# Nanobody substitutions against a LysR family regulator

The target is a LysR family transcriptional regulator from Gammaproteobacteria, possibly a single domain of it: MDIDALRSFLAFVETGSFTRAAKQINRTQSAFSAQMLKLEDELHVSLFEKEGRNLVLSEAGMSLRAHEEQLVSLHNQAVKQVKLYENKRHLRLGSPEDYND

The starting binder is a 125-residue nanobody (VHH): QVQLVESGGGSVQAGGSLRLSCAASGRDFSLYAMAWFRQAPGKERENVAVIYRNGRDTYYAESVKGRFTISRDNAKNTVYLQMNSLKPEDTAVYYCAATRTFTDDYTSEETYSYWGQGTQVTVSS

Computed backbone of the complex, before any changes:
Amino acid sequence: MDIDALRSFLAFVETGSFTRAAKQINRTQSAFSAQMLKLEDELHVSLFEKEGRNLVLSEAGMSLRAHEEQLVSLHNQAVKQVKLYENKRHLRLGSPEDYND
Amino acid sequence: QVQLVESGGGSVQAGGSLRLSCAASGRDFSLYAMAWFRQAPGKERENVAVIYRNGRDTYYAESVKGRFTISRDNAKNTVYLQMNSLKPEDTAVYYCAATRTFTDDYTSEETYSYWGQGTQVTVSS
């Protein structure tokens, strides 16, 4: 399950609009739709239902919403923690000025 | 790429019925929302009905509600428009349209990526 697809789903949850969600994440509506179709296929559920003329979250979509904040937050924390070693890597690969003393 | 071919148009007297068919060729018909639009002479093309990919969720323009029924058969890659109690104001070219784009409004022309060439419906008084 692709974390970028979950972030795109969150953009819809936050905006309530497919048009605004696509703009918020700098994707065409076609690319956004393809991400959502792939996510539905991977999960074997429909995440959206029609209410009148508009699409809204299905029960499955509401369940994904309930867990999505935690999934994205954990991913971001993992990346942030790994990146703490970035400066240490540069010091080890650097010139003699990298030595203490 | 999806190709759409409408059939079932023709001339009928007011109060009559017609059933339009739209055969889709291409893959993944079950992922598409399907719609019927119509254009009367000198008027803008307007949405008549929409059927979502699940085959259960539908929308109808107020002018046709209770008289027209949209349905789909995913095994035959076909969408239908059953038109009952036809009126002279239903005279138009009827277009089948398809999209797999998720959108805020399935009644807008801009939502639909694929269109048939249209079939003429003429209702005489």

The site on the target combines helical residues (F18, T19, Q29, S33, M36, L37, E40), strand residues (F48, E49, K50, L55) and loop residues (S17, S46, G52, R53). Numbering is sequential along each chain and follows no antibody scheme.

All structures and binding effects here are computational predictions, and none comes from experiment. Each mutant is compared with the parent sequence, the best design up to that point. The first parent is the starting nanobody, which cannot be placed reliably on the target.

## D104Y

A large aromatic residue replaces an aspartate in CDR3 that has no assignable contacts. The mutant underperforms in silico and is dropped. Its position on the target is also uncertain, so contacts offer no explanation.

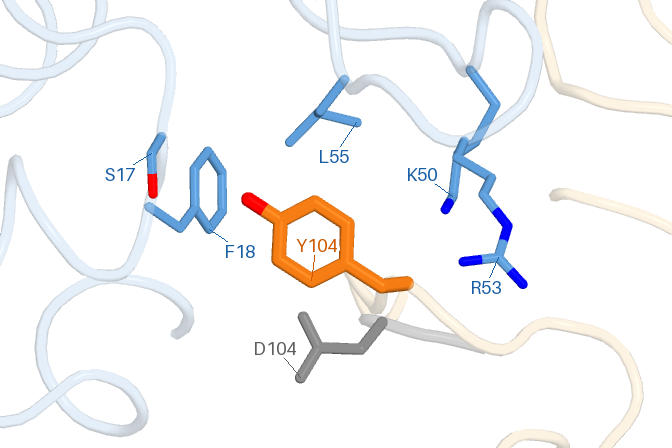
D104Y near target S17, F18 and L55, with the parent overlaid on the mutant's pose, the old side chain gray, the new one orange and target residues blue. These views use one predicted model apiece and draw its polar contacts as dashes; the discussion ignores those that don't recur across predictions.

## Y52L/D57Y

In CDR2, a tyrosine becomes leucine and an aspartate becomes tyrosine, neither having known partners. The pair is predicted to impair binding. No dependable binding mode emerges, and the two effects cannot be separated.

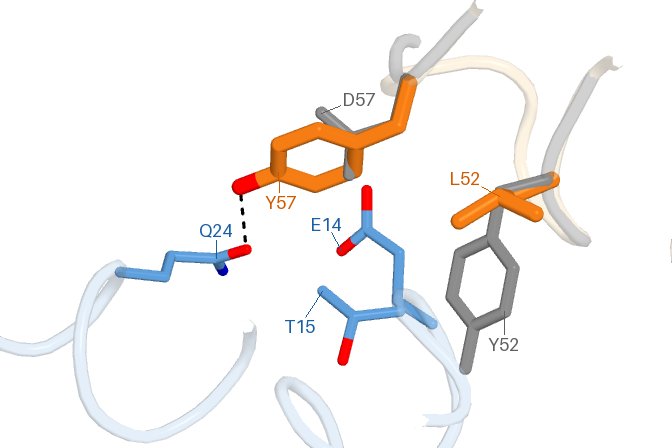
Y52L/D57Y near target E14, T15 and Q24, with the parent overlaid on the mutant's pose.

## R53L

This substitution removes a positive charge from binder R53 in CDR2, whose contacts are likewise undefined. Weaker binding is predicted, with no reliable structure to show why. The starting sequence remains the parent.

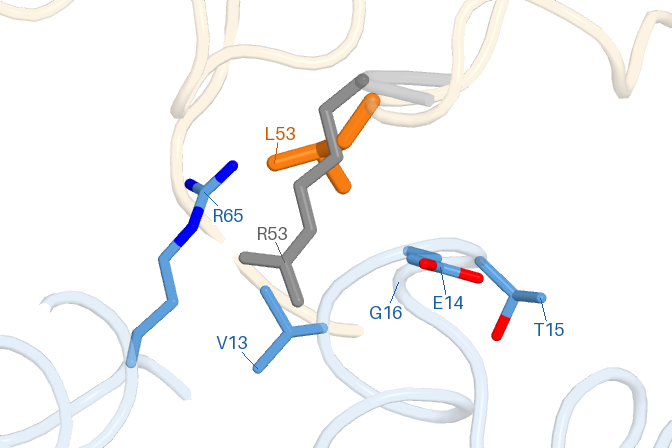
R53L near target V13, E14, T15 and R65, with the parent overlaid on the mutant's pose.

## Y52F/D57S

Binder Y52 loses its hydroxyl and D57 its charge, again with no established contacts beforehand. This mutant outperforms in silico and becomes the parent sequence.

A credible complex now appears, with F52 resting against target E49, K50 and L55, and S57 against K50. A phenyl ring plausibly suits the leucine and the aliphatic parts of the charged side chains, though neither substitution can be credited alone.

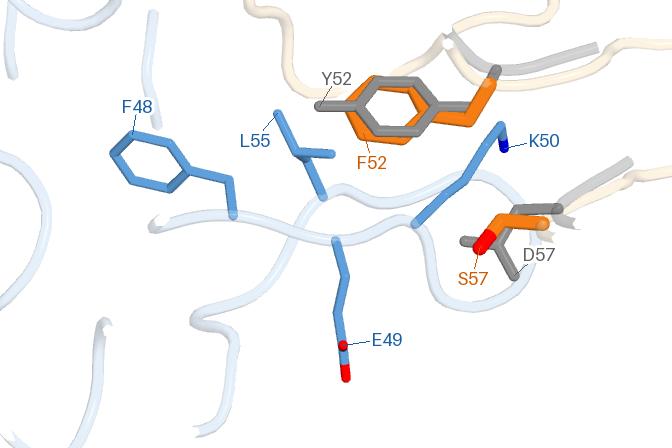
Y52F/D57S with target F48, E49, K50 and L55.

## S57E/Y106R

Both positions acquire a charge. In the parent, S57 touches target K50, while Y106 of CDR3 lies against K50 and L55. The mutant is predicted to bind much more weakly, and its placement becomes unreliable. Arginine may be a poor replacement for a ring beside a lysine and a leucine, but glutamate could also contribute.

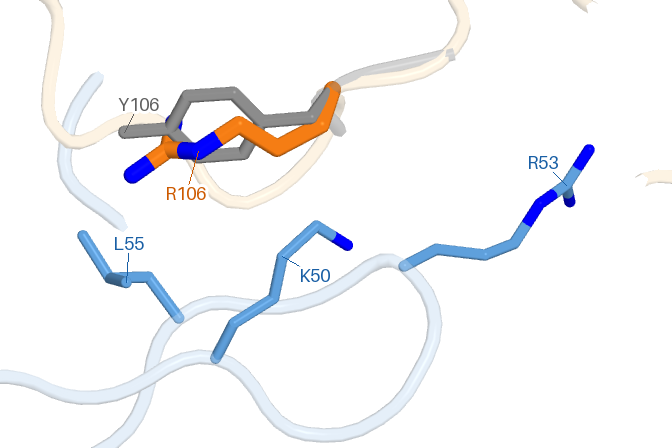
Y106R overlaid on the parent's pose, with target K50, R53 and L55.

## T107S

Binder T107 in CDR3 only grazes target R53, and serine removes its methyl group. Predicted binding is essentially unchanged. S107 makes no persistent contact, suggesting that the methyl contributes little. The parent keeps threonine.

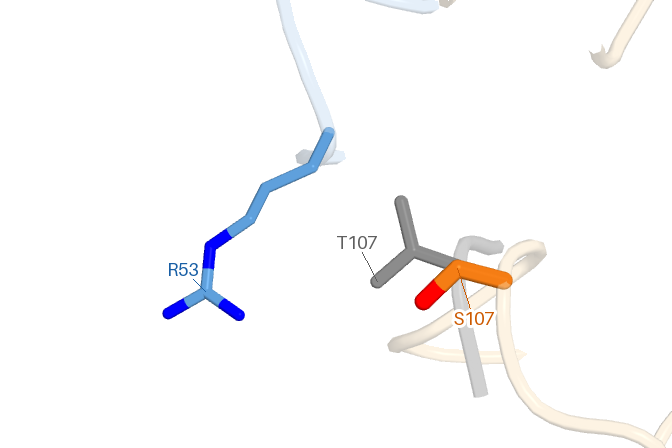
T107S with target R53.

## D104T

Threonine replaces an aspartate that nestles against target S17 and F18, hydrogen bonding to S17, T19 and the backbone of F18 and T19. The mutant underperforms by a wide margin in silico, leaving no trustworthy pose. A carboxylate can accept hydrogen bonds from several hydroxyls and backbone amides at once, which a neutral threonine probably cannot reproduce.

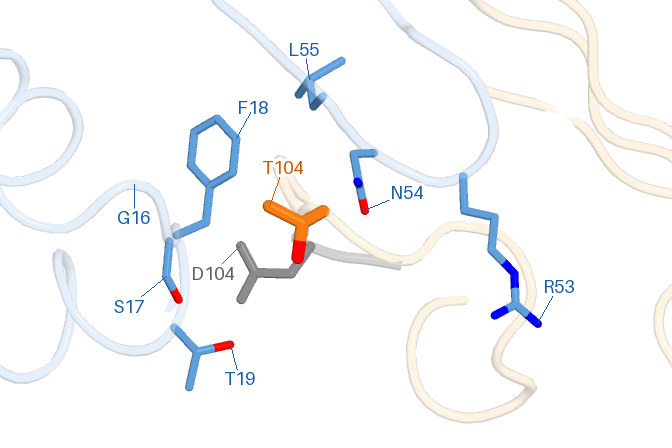
D104T overlaid on the parent's pose, with target S17, F18 and T19.

## Y59H/R100Q

Binder Y59 in CDR2 leans on the target loop at G52 and R53, and R100 in CDR3 lies against target L37. Changing them to histidine and glutamine is predicted to impair binding. The complex is no longer well defined. Both replacements are shorter and may lose contact, but their shares are unknown.

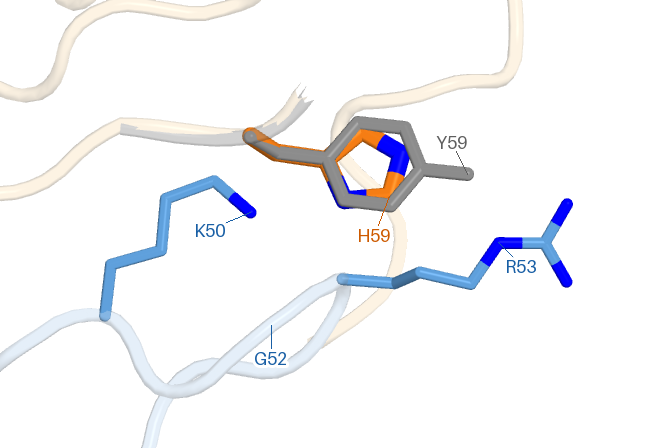
Y59H overlaid on the parent's pose, with target K50, G52 and R53.

## F52N/Y106Q

Polar amides replace the binder rings that cover target K50 and L55, with F52 also reaching E49. Predicted binding is far weaker, and the nanobody has no settled position. The likely cost is lost nonpolar cover over the strand residues, at either or both positions.

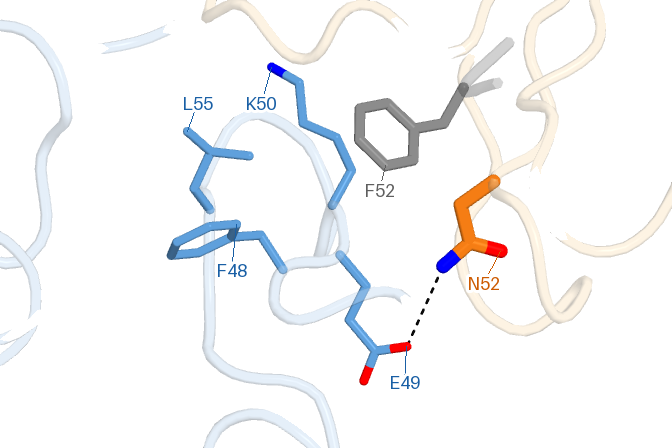
F52N with target F48, E49, K50 and L55.

## F52V/T103P

Valine replaces the ring against target E49, K50 and L55. Proline replaces binder T103, which brushes target F18, Q29 and L55. Together they are predicted to impair binding severely, and no reliable pose remains. Valine may be too short, or proline may distort CDR3 just before D104.

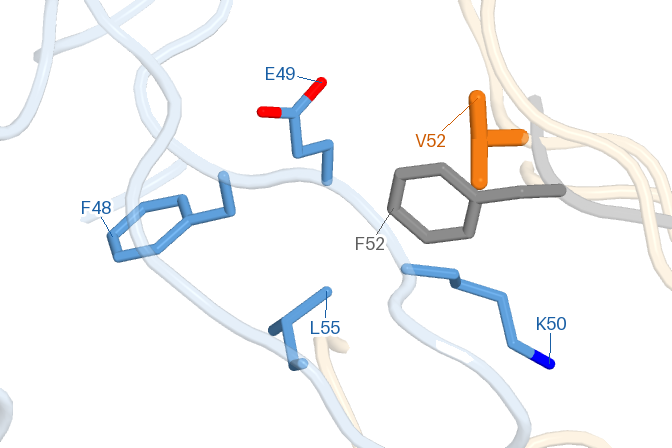
F52V with target F48, E49, K50 and L55.

## S57G/S113D

Glycine removes the serine side chain beside target K50, and aspartate replaces S113, a CDR3 residue with no lasting target contact. The mutant is predicted to bind more tightly and is carried forward as the parent.

G57 only skims K50, and D113 makes no regular contact. Elsewhere, the D104 backbone gains a hydrogen bond to target N54, while F52 loses contact with target E49 and Y106 with K50. The loops may have shifted, but these contacts do not clearly explain the gain.

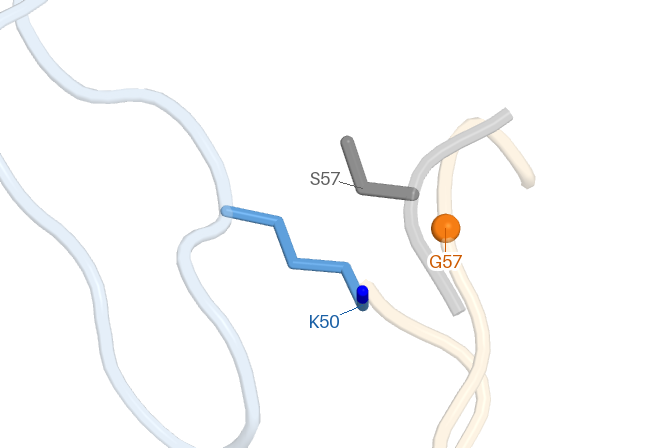
S57G with target K50.

## D104L

Leucine is similar to aspartate in shape but nonpolar. It replaces the carboxylate hydrogen bonded to the target's S17–T19 segment, in a residue whose backbone also bonds to target N54. In silico, the mutant falls far below its parent and cannot be placed with confidence. As with threonine, the probable cause is loss of the carboxylate's hydrogen bonds.

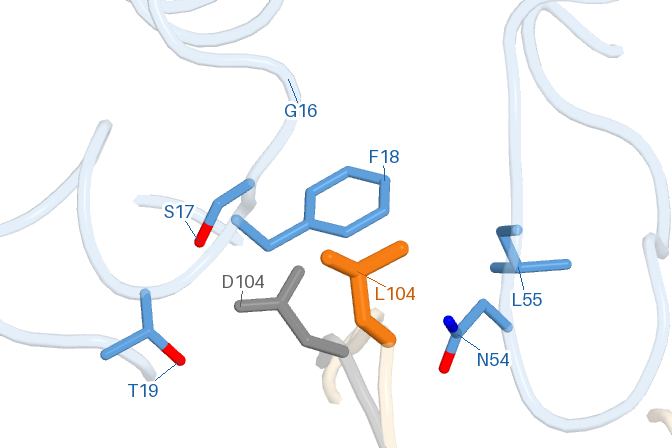
D104L overlaid on the parent's pose, with target S17, F18, T19 and N54.

## F102D/Y106W

Binder F102 in CDR3 sits among target F18, S33, M36, L37, F48 and L55, with its backbone hydrogen bonded to Q29 and S33. Y106 touches target L55 and forms a backbone-to-backbone hydrogen bond with target R53. With aspartate and tryptophan in their places, much weaker binding is predicted.

The pose becomes uncertain. Burying a charge in this largely hydrophobic pocket should be costly, although the bulkier tryptophan may also interfere.

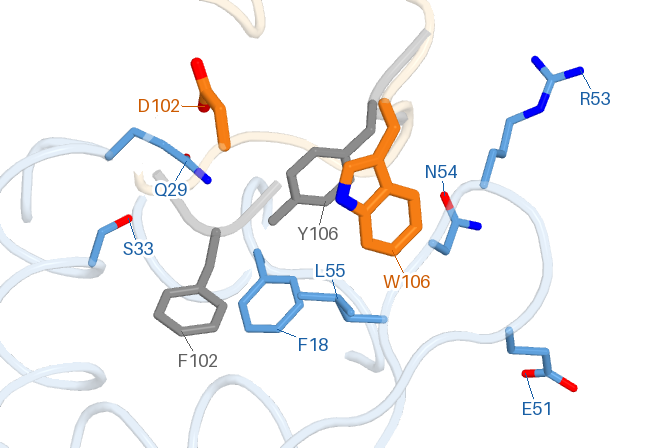
F102D/Y106W overlaid on the parent's pose, with target F18, S33, R53 and L55.

## D104L/D105L

Both aspartates become leucine: D104, which engages target S17–T19 and N54, and D105, which forms a salt bridge with target R53. The mutant strongly underperforms in silico and has no dependable pose. D104L alone already carries a large penalty, so this says little about D105.

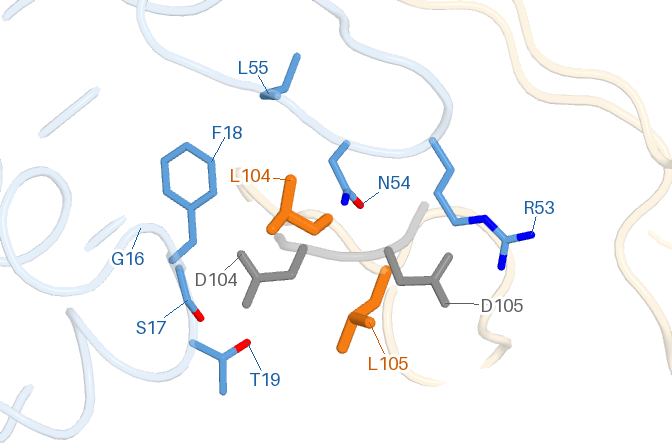
D104L/D105L overlaid on the parent's pose, with target S17, F18, T19 and R53.

## F102Y/D104S

A hydroxyl is added to the ring in the pocket around target F18, M36 and F48, and serine replaces the aspartate at target S17–T19. The combination is predicted to impair binding greatly, with no clear binding mode left. Earlier results at position 104 make serine the likelier cause, though this pair cannot establish it.

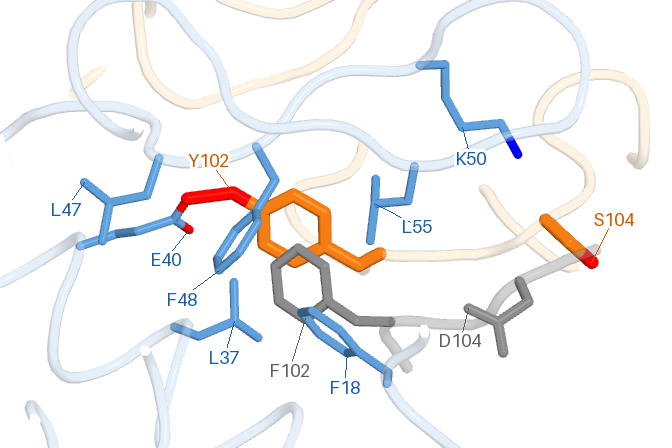
F102Y/D104S with target F18, L37, E40, F48 and L55.

## G57D/T101K

Aspartate returns to position 57, where glycine lightly touches target K50. Lysine replaces binder T101, which rests against target Q29. The mutant is predicted to bind far more weakly, and its placement is doubtful. Aspartate may restrict the CDR2 backbone, or lysine may crowd the helix. An acid near K50 is evidently no guarantee of a gain.

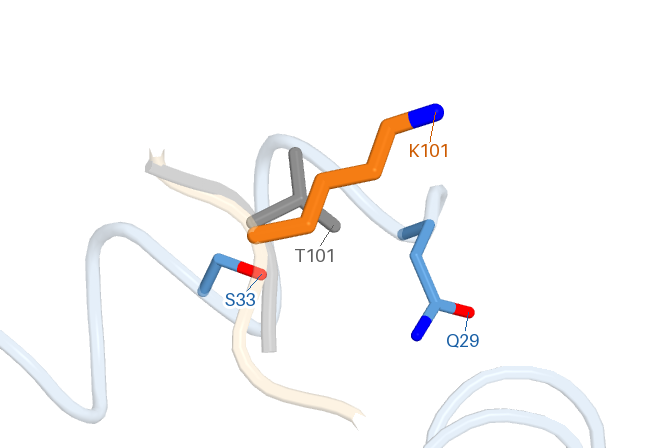
T101K overlaid on the parent's pose, with target Q29 and S33.

## Y59R

Arginine replaces the tyrosine against target G52 and R53. This mutant underperforms in silico and is set aside.

R59 keeps no stable contact. Binder R56 gains a salt bridge with target E49, but T101 leaves target Q29, D104 loses its backbone bond to target N54, and D105 loses its salt bridge with target R53. Repulsion from the target's K50 and R53 is a plausible cause.

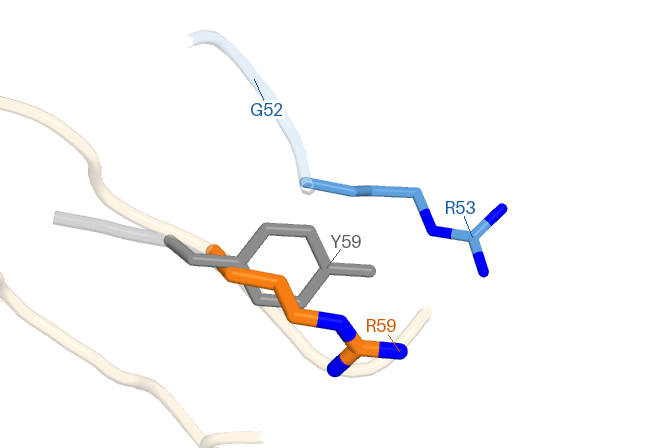
Y59R with target G52 and R53.

## F102Y

Here tyrosine alone replaces the phenylalanine enclosed by target F18, S33, M36, L37, F48 and L55. The mutant performs about as well as the parent in silico, and F102 is retained.

Y102 preserves the pocket contacts and backbone hydrogen bonds, and adds a hydrogen bond to target E40. That bond may only repay the cost of removing water from the hydroxyl. This tolerance points to D104S as the main liability in F102Y/D104S.

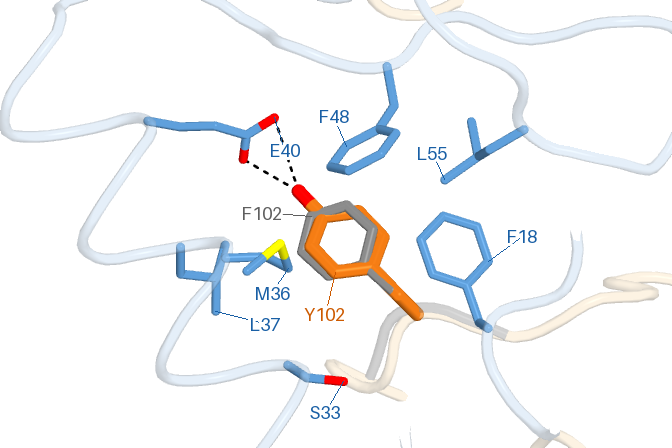
F102Y with target F18, M36, L37, E40, F48 and L55.

## Y59Q

A neutral, flexible amide replaces the ring beside target G52 and R53. The substitution is predicted to improve binding greatly and is kept.

Q59 hydrogen bonds to target K50 and lies against target R53. F52 regains contact with target E49, and Y106 with K50. Meanwhile, the D104 backbone bond to target N54 disappears, as do the D105 salt bridge and Y106 backbone bond to target R53.

Glutamine probably suits this basic loop because it can accept a hydrogen bond without adding positive charge. Arginine cannot do so, and histidine, tested only alongside R100Q, has less reach.

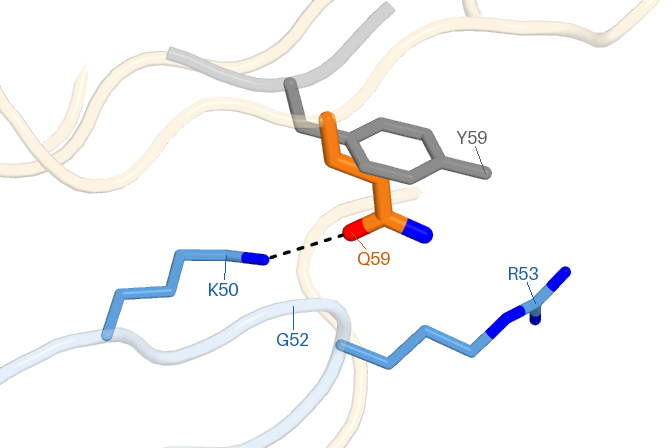
Y59Q with target K50, G52 and R53.

## What the target wants from a binder

The best design overall carries Y52F/D57G/Y59Q/S113D. It has a confidently modelled interface and far outperforms the starting nanobody in silico.

Its sequence is: QVQLVESGGGSVQAGGSLRLSCAASGRDFSLYAMAWFRQAPGKERENVAVIFRNGRGTQYAESVKGRFTISRDNAKNTVYLQMNSLKPEDTAVYYCAATRTFTDDYTSEETYDYWGQGTQVTVSS

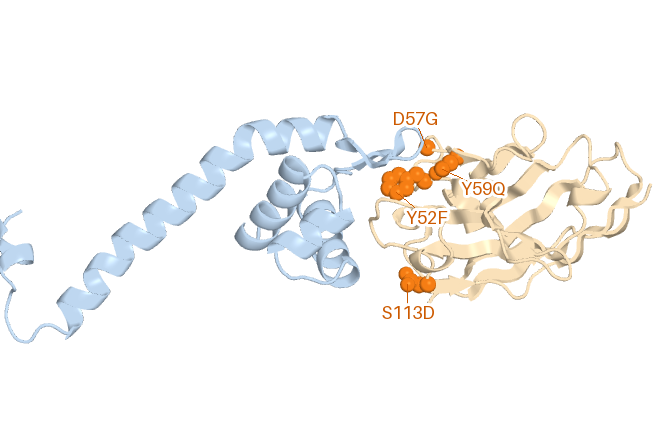
The final complex, with the target pale blue, the binder pale orange and side chains that differ from the start shown as orange spheres.

In CDR3, the predictions favor an aromatic ring at binder position 102, phenylalanine or tyrosine, to fill the pocket around target F18, M36, L37, F48 and L55. They favor aspartate at 104 to hydrogen bond with target S17–T19. Every replacement tried there underperforms, whether aromatic, aliphatic or small and polar.

Along the target's strands and adjoining loop, the predictions favor binder F52 and Y106 over K50 and L55, and a neutral acceptor, Q59, beside K50. Small, uncharged residues appear to suit position 57. The evidence for 52, 57 and 106 comes only from paired substitutions.

The modelled interface also includes binder R53 in a salt bridge with target E40, R100 against target L37, and T103 hydrogen bonded to target Q29. The salt bridge between D105 and target R53 appears dispensable, and position 107 tolerates serine.

The predictions argue against removing the carboxylate at 104 or placing a positive charge at 59. More tentatively, they disfavor a charge in the pocket at 102 and loss of the rings at 52 and 106. An added hydrogen bond or salt bridge does not by itself ensure tighter predicted binding.